The target was glyoxalase, with this sequence: MKKLNWFNNVENRTHPWEGMGLTWLTTALNVPNVRAAVDFYTGAMGMVAIAELEGDDGEMMFARIRYRGTNFTINKEGWDSDLSGPQTSGSPTPFIFYMYVDDALALVDEMVQAGATVLNKPAEMFWGDLKARVKDPFGFIWDIAQKL

The starting design was an 83-residue minibinder: GVEFTYDPATNTVIIDVNGNTTSPVPVIGEPNVATLTNGDVVDVISRWDGDHLDTYMKVHPADGSEPRNRKYRLRKFDPDDDR

Folding the sequences together gives this model.
């Protein structure tokens, strides 16, 4: 049996924007209300807002959210692109975030209390994760996973 | 988008707006005037508020269109923060 070591050989390369906590690949989420999304990801999901931009009227137009060494952005629909998010389109996204956490049941409860919907109840997967599937209030879908 | 490069040795920030950059802006909470490489003129104040770098900009487009106000709030990277 060959043991694949690619998990153990992940290069530790310095990002060109040193000291900013950026990752080499990031996703841009499009939402109609950036502040509401930031409040959900920081409040209900325990993530950290590392950058925020307000426009002329104090409306938040952009934010960058960090989770344990990776991050993604939250963008006001119509500001930087013509893309709409699933909250506006009403259509499911063609992707799902897969997120490892220390306590999947607790996080799912926090997300539901903040307005998320459980799509698949927590269950043990054949590969050893306890996993739930949750749709957030902005229509993005998260697999909340805890390694058993 | 907008990107910030902070230099702790000089306590300055360079602001990149869609590929157009400022000269270094001192992070001292005092009014400054910077010119972006596209000719836009920026009134800028940049300061630390605890763990956050707050930058207030009033952008005067080179084409003479209406000035725009922007506020950027960036959290300082903390490698010991495991969130």
């Amino acid at each position: 049996m060959k043991k694949l070591n690619w998990f153990n050989n992940v290069e530790n390369r310095t990002h060109p924007w040193e000291g900013m906590g950026l990752t080499w690949l990031t996703t841009a989420l499009n939402v109609p209300n950036v502040r509401a999304a930031v409040d959900f990801y920081t409040g209900a999901m325990g993530m950290v807002a590392i950058a925020e931009l307000e426009g002329d009227d104090g409306e938040m137009m952009f934010a960058r959210i960090r989770y344990r060494g990776t991050n993604f952005t939250i963008n006001k629909e119509g500001w930087d692109s013509d893309l709409s998010g699933p909250q506006t389109s009403g259509s499911p996204t063609p992707f799902i975030f897969y997120m490892y956490v220390d306590d999947a049941l607790a996080l799912v409860d926090e997300m539901v209390q903040a307005g998320a919907t459980v799509l698949n109840k927590p269950a043990e997967m054949f590969w050893g994760d306890l996993k739930a599937r949750v749709k957030d209030p902005f229509g993005f879908i998260w697999d909340i996973a805890q390694k058993l | 988008g907008v990107e910030f490069t902070y230099d702790p040795a000089t306590n300055t920030v360079i602001i990149d707006v869609n590929g157009n950059t400022t000269s270094p802006v001192p992070v001292i909470g005092e009014p400054n005037v910077a010119t972006l490489t596209n000719g836009d003129v920026v009134d800028v104040i940049s300061r630390w508020d605890g763990d956050h770098l707050d930058t207030y900009m009033k952008v005067h487009p080179a084409d003479g269109s209406e000035p725009r106000n922007r506020k950027y709030r960036l959290r300082k990277f903390d490698p010991d923060d495991d969130r």

All structures and effects on binding described here were computer predictions, not measurements.

The first round made the binder mutation Arg70Trp, which was computed to be favorable. Arg70, on the binder's sixth strand, had rested against the target's Leu53 and formed a salt bridge with its Asp56. Tryptophan gave up the salt bridge but kept Leu53 and spread across the target's Glu54, Gly55 and Trp79, while the binder's Asn69 gained a hydrogen bond to Asp56. The broad indole ring probably covered this surface better than a slender, flexible side chain could. This variant became the parent, the design on which further mutations were made.

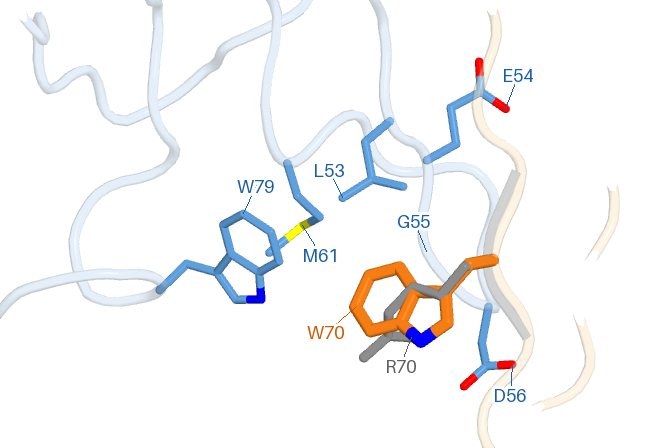
Arg70Trp, with the old side chain in gray, the new one in orange, and target residues Leu53, Glu54, Gly55, Asp56, Met61 and Trp79 in blue. Dashes in these pictures mark polar contacts in a single prediction; only those that persist from model to model count as bonds in the text.

At the same position, Trp70Gln was computed to be unfavorable. Glutamine only grazed the target's Leu53 and Glu54 and no longer reached Gly55 or Trp79. The binder also lost the contact between its Glu3 and target Trp17, and the salt bridge between its Arg68 and target Asp56. The result again suggested that this site suited a large, flat side chain, and Trp70 stayed.

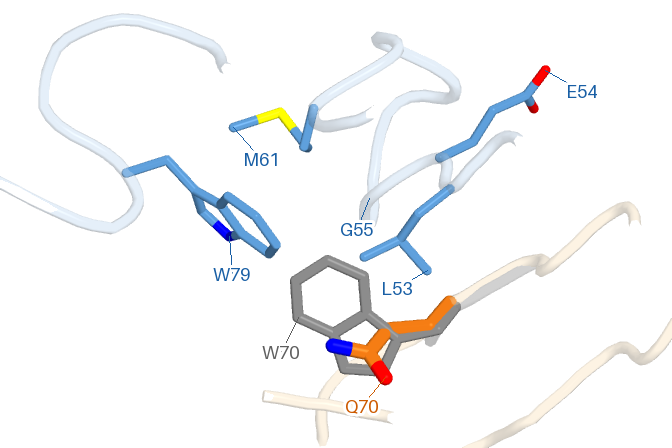
Trp70Gln beside target residues Leu53, Glu54, Gly55, Met61 and Trp79.

The next round tried Glu3Phe on the binder's first strand, and the change was computed to be favorable. Glutamate had touched the target's Trp17 and paired with its Arg64. Phenylalanine lost that pairing but lay against both Trp17 and Leu22 of the target, and the binder's Thr5 picked up target Met20. Covering these nonpolar side chains was apparently worth more than the salt bridge. Phe3 joined Trp70 in the parent.

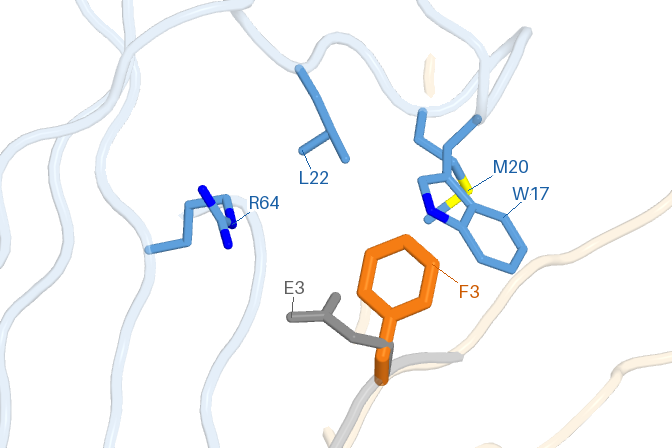
Glu3Phe with the target's Trp17, Met20, Leu22 and Arg64.

Phe77Leu, in the loop after the binder's sixth strand, was computed to be unfavorable and was not kept. Phenylalanine had lain along Gly19, Met20 and Gly21 in a target loop. Leucine held on to Met20 and reached the target's Ile50 but left both glycines, and binder Thr5 lost Met20. Glycine leaves the backbone exposed, and a flat ring may fit against it better than a branched side chain does.

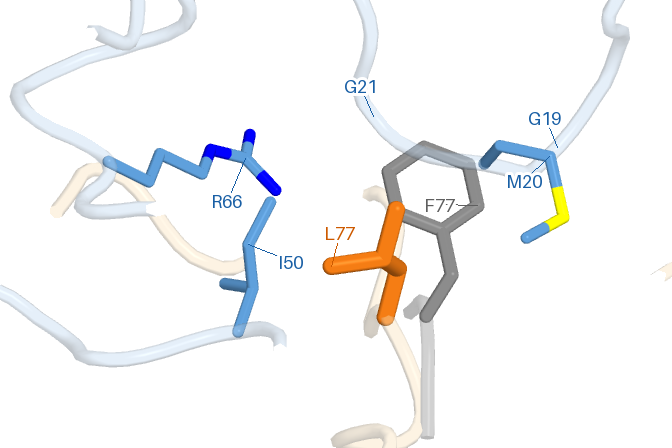
Phe77Leu near target residues Gly19, Met20, Gly21, Ile50 and Arg66.

Shortening a side chain on the sixth strand with Lys71Ala was computed to be unfavorable. Both residues made the same backbone hydrogen bond to the target's Glu54, so the local contacts did not explain the result. Farther away, binder Val2 lost target Leu53 and binder Thr5 lost target Trp17 and Met20, although binder Asp16 gained Trp17. The parent kept its lysine.

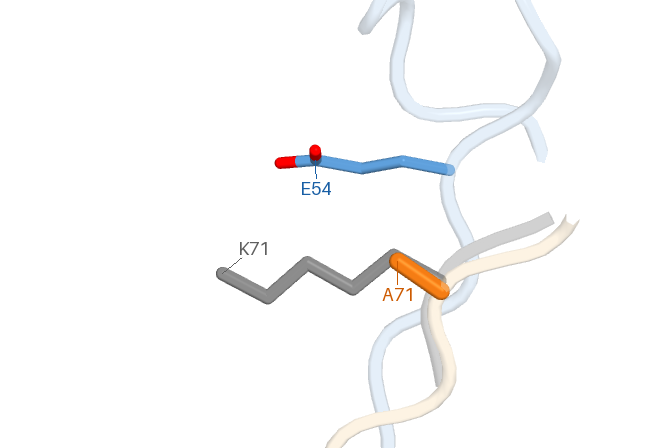
Lys71Ala and the target's Glu54.

For Thr5Trp, on the first strand, the computed effect was neutral. Threonine had touched the target's Trp17 and Met20, whereas the much larger tryptophan touched only Trp17. The extra bulk found no new partner, and Thr5 was retained.

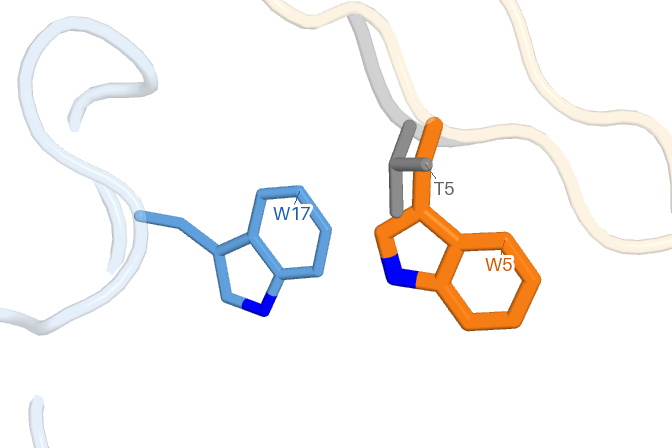
Thr5Trp beside target Trp17, with the old binder laid onto the new pose.

Arg83Met, at the binder's C-terminus, was computed to make little difference. Arginine had leaned on the target's Val48 and made a backbone hydrogen bond to its Arg66, while methionine made one to target Arg68 instead. The binder's Asp81 took over the Val48 contact, and its Asp82 formed a salt bridge with target Arg66 and touched target Arg68, though Phe77 of the binder lost target Met20. The tail seemed able to trade one set of contacts for another. The parent was unchanged.

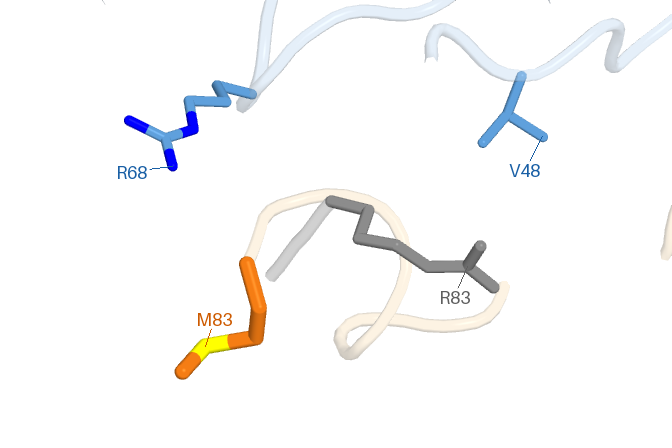
Arg83Met with target residues Val48 and Arg68.

The following round introduced Phe77Asp, which was computed to be unfavorable. Where the ring had covered the target's Gly19, Met20 and Gly21, aspartate only brushed Gly19 and Arg66, forming no salt bridge with the latter. The binder's Val2 and Thr5 also lost their target contacts. A short, charged side chain is costly to strip of water and was probably a poor match for this patch, so Phe77 remained.

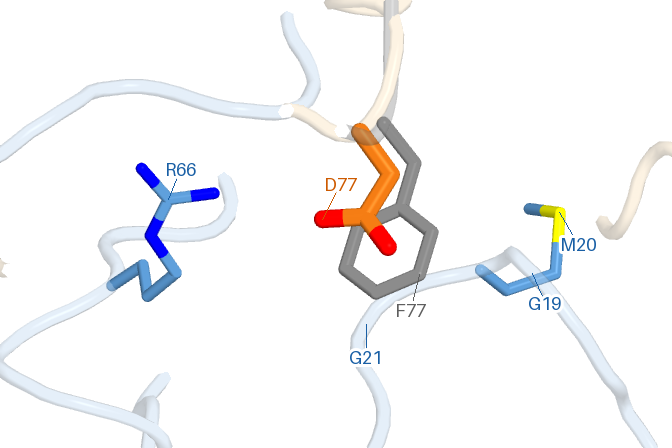
Phe77Asp alongside the target's Gly19, Met20, Gly21 and Arg66.

Phe77Tyr was computed to be about neutral. Tyrosine covered the same target residues as phenylalanine, namely Gly19, Met20 and Gly21. This suggested that the ring was what mattered, with the hydroxyl tolerated but adding nothing evident. The mutation was not carried forward.

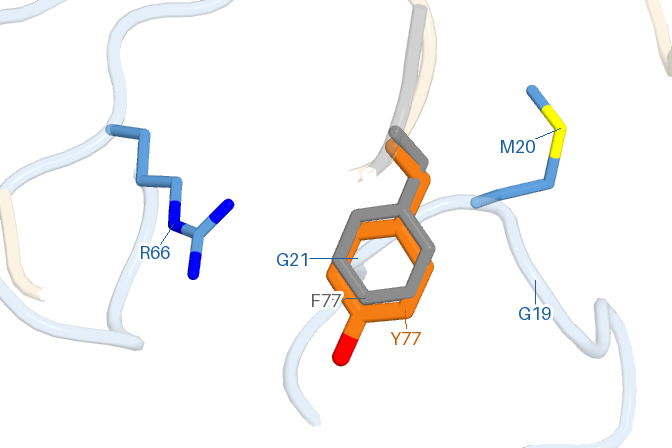
Phe77Tyr with target residues Gly19, Met20, Gly21 and Arg66.

Back on the sixth strand, the effect of Leu74Asn was computed to be unfavorable. In the parent, leucine sat against the target's Met20. Asparagine lost that contact and only skimmed target Ile50 and Ala51, and the backbone hydrogen bond from binder Arg83 to target Arg66 disappeared. Because leucine and asparagine are roughly alike in shape, the loss of nonpolar character was the likely cause. Leu74 was kept.

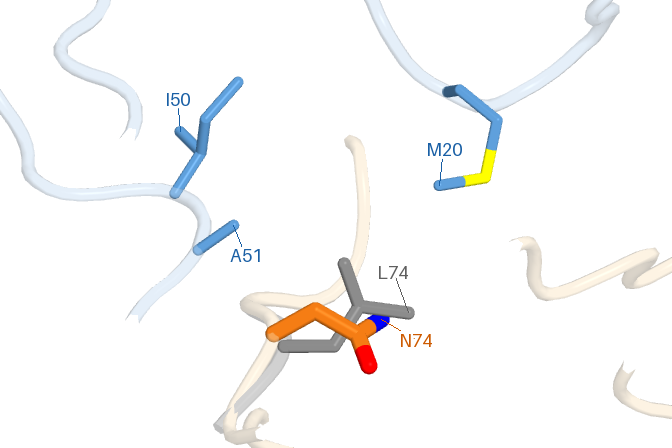
Leu74Asn near the target's Met20, Ile50 and Ala51.

One residue along, Arg75Phe was computed to be unfavorable. Arginine had lain across the target's Val48 and Ile50, a reminder that its long stem can serve as a nonpolar surface. Phenylalanine preserved the backbone hydrogen bond to Ile50 but shifted onto the target stretch from Ala49 to Glu52. Binder Phe77 lost target Gly19 and gained Ile50, binder Arg83 let go of target Val48 and Arg66, and binder Asp82 met target Arg68. The ring's new contacts may not have made up for disturbing the neighboring loop, and Arg75 stayed.

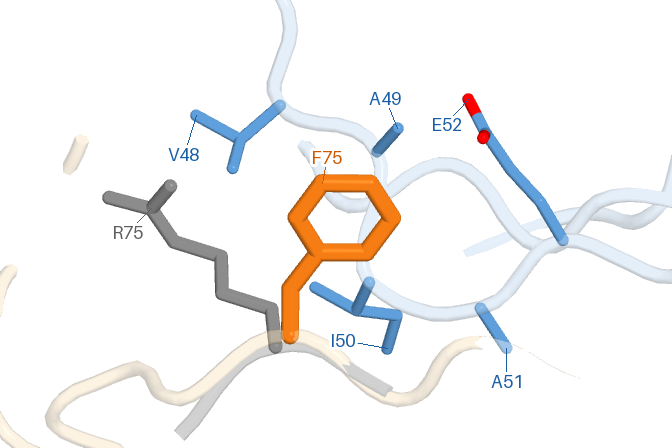
Arg75Phe with target residues Val48, Ala49, Ile50, Ala51 and Glu52.

When Phe3Arg was tried, it was computed to be unfavorable. Arginine still touched the target's Trp17, but it lost Leu22 and brought a positive charge close to the target's Arg64. Binder Val2 also parted from target Leu53, and binder Thr5 from target Met20. Charge repulsion and poorer nonpolar coverage probably both contributed. Phenylalanine, having fared better than a residue of either charge, remained in the parent.

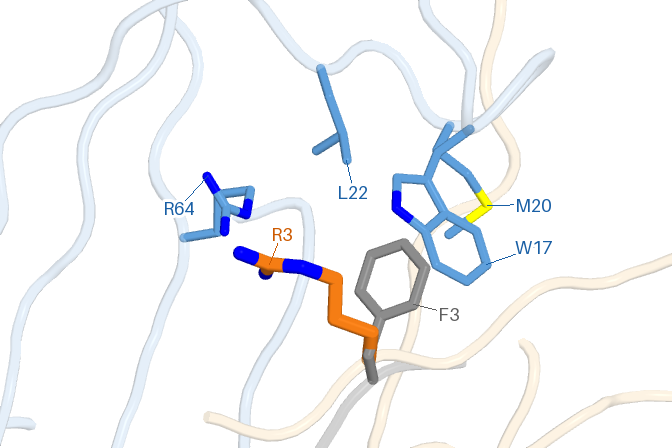
Phe3Arg beside the target's Trp17, Met20, Leu22 and Arg64.

Leu74Phe was computed to be unfavorable and was set aside. The ring kept leucine's contact with target Met20 and added target Ala51. However, the binder's Val2 and Thr5 came away from the target, while its Asp16 gained target Trp17. The larger side chain may have nudged the first strand out of place. Together with the asparagine result, this suggested that position 74 depended on size as well as nonpolar character.

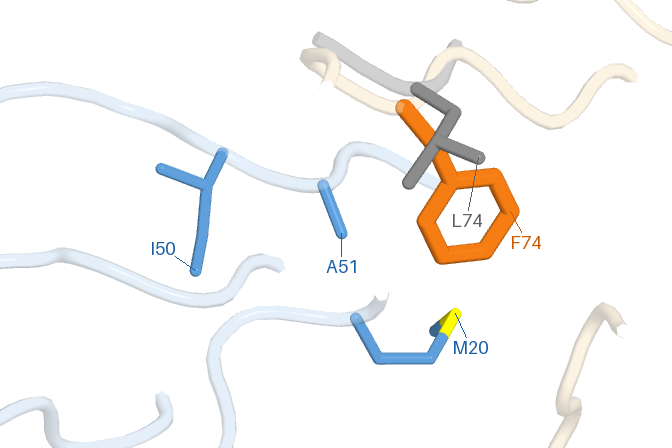
Leu74Phe with target residues Met20, Ile50 and Ala51.

Another round brought Phe77Gln, a change computed to be unfavorable. Glutamine reached the target's Gly19, Met20 and Gly21 as phenylalanine had, and it added a contact with target Ile50 and a hydrogen bond to target Arg66. Again the binder's Val2 and Thr5 lost their contacts as its Asp16 met target Trp17. Touching the same residues was not enough, perhaps because a flexible polar chain could not replace a rigid aromatic face. The parent kept Phe77.

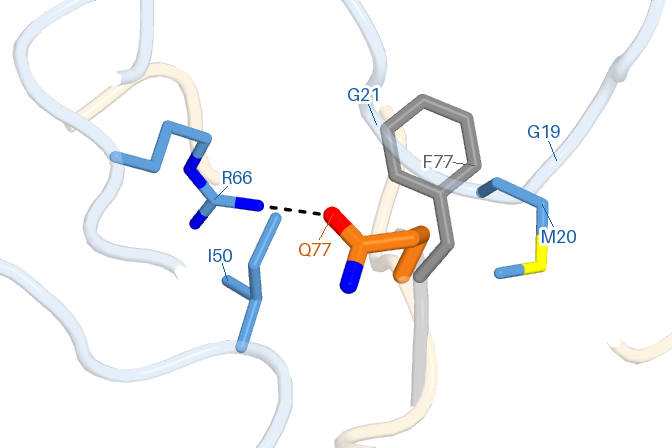
Phe77Gln among the target's Gly19, Met20, Gly21, Ile50 and Arg66.

On the binder's sixth strand, Arg68His was computed to have essentially no effect. The salt bridge to target Asp56 dwindled to a glancing contact, binder Asn69 lost its backbone pairing with Asp56, and binder Thr5 lost target Met20. In exchange, binder Val2 reached target Phe62 and binder Trp70 reached target Met61. Gains and losses seemed to cancel, and the binder's Arg68 was retained.

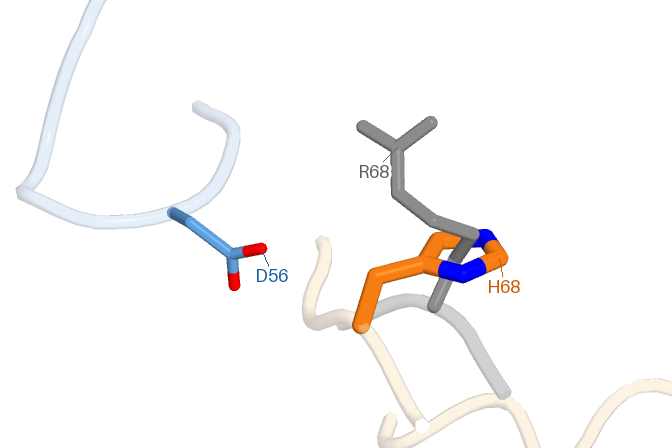
Arg68His next to target Asp56.

Phe4Val, on the first strand, was computed to be favorable. Both side chains made only marginal contact with the target's Met20, so the contacts offered no explanation. The β-branched valine is well suited to strands and might have helped the binder's own fold, but that was conjecture. Val4 was carried forward.

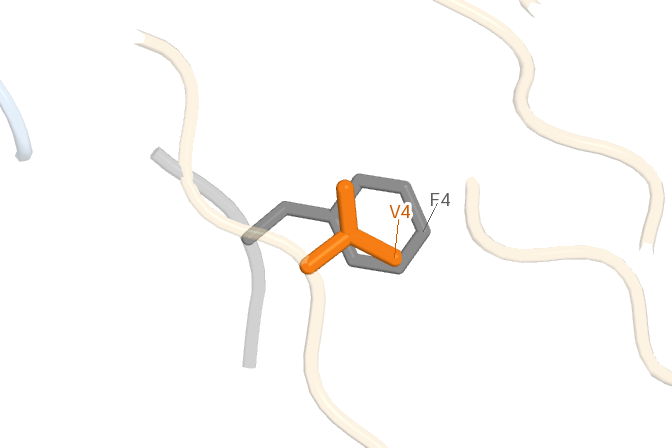
Phe4Val, with no target residue close enough to be drawn.

The best design overall combined Glu3Phe, Phe4Val and Arg70Trp. It was computed to be far more favorable than the start, and its interface was predicted with confidence. Its sequence was: GVFVTYDPATNTVIIDVNGNTTSPVPVIGEPNVATLTNGDVVDVISRWDGDHLDTYMKVHPADGSEPRNWKYRLRKFDPDDDR

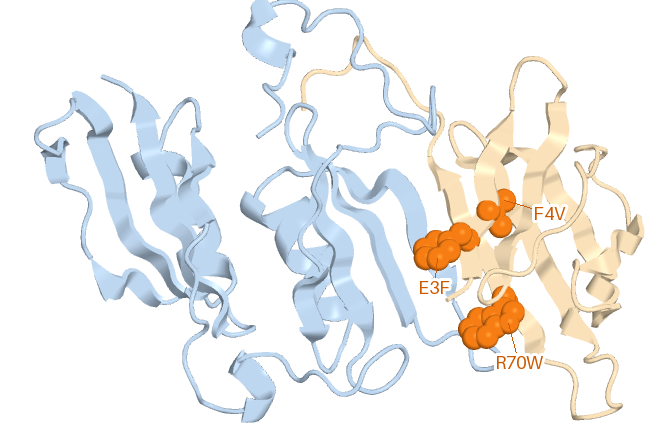
The whole final complex, with the target in pale blue, the binder in pale orange and the side chains that differ from the start as orange spheres.

Taken together, the predictions favored a binder strand paired with the target's backbone, with binder residues 69, 71, 73 and 75 hydrogen-bonded to target Asp56, Glu54, Glu52 and Ile50, respectively. Along that strand, they favored a large aromatic side chain at position 70 over target Leu53 and Trp79, a medium-sized nonpolar one such as leucine at 74 against target Met20, and arginine over phenylalanine at 75. Position 77 called for an aromatic ring, phenylalanine or tyrosine, on the target's Gly19 to Gly21 loop.

On the binder's first strand, the predictions preferred phenylalanine at position 3, although its contacts with target Trp17 and Leu22 were not evident in the final model. They also preferred valine at position 4 and lysine at 71, for reasons the contacts left open. The substitutions tried at binder positions 5, 68 and 83 mattered little. The changes to avoid were a charged residue at 3, glutamine at 70, alanine at 71, a polar or bulkier residue at 74, phenylalanine at 75 and loss of the ring at 77.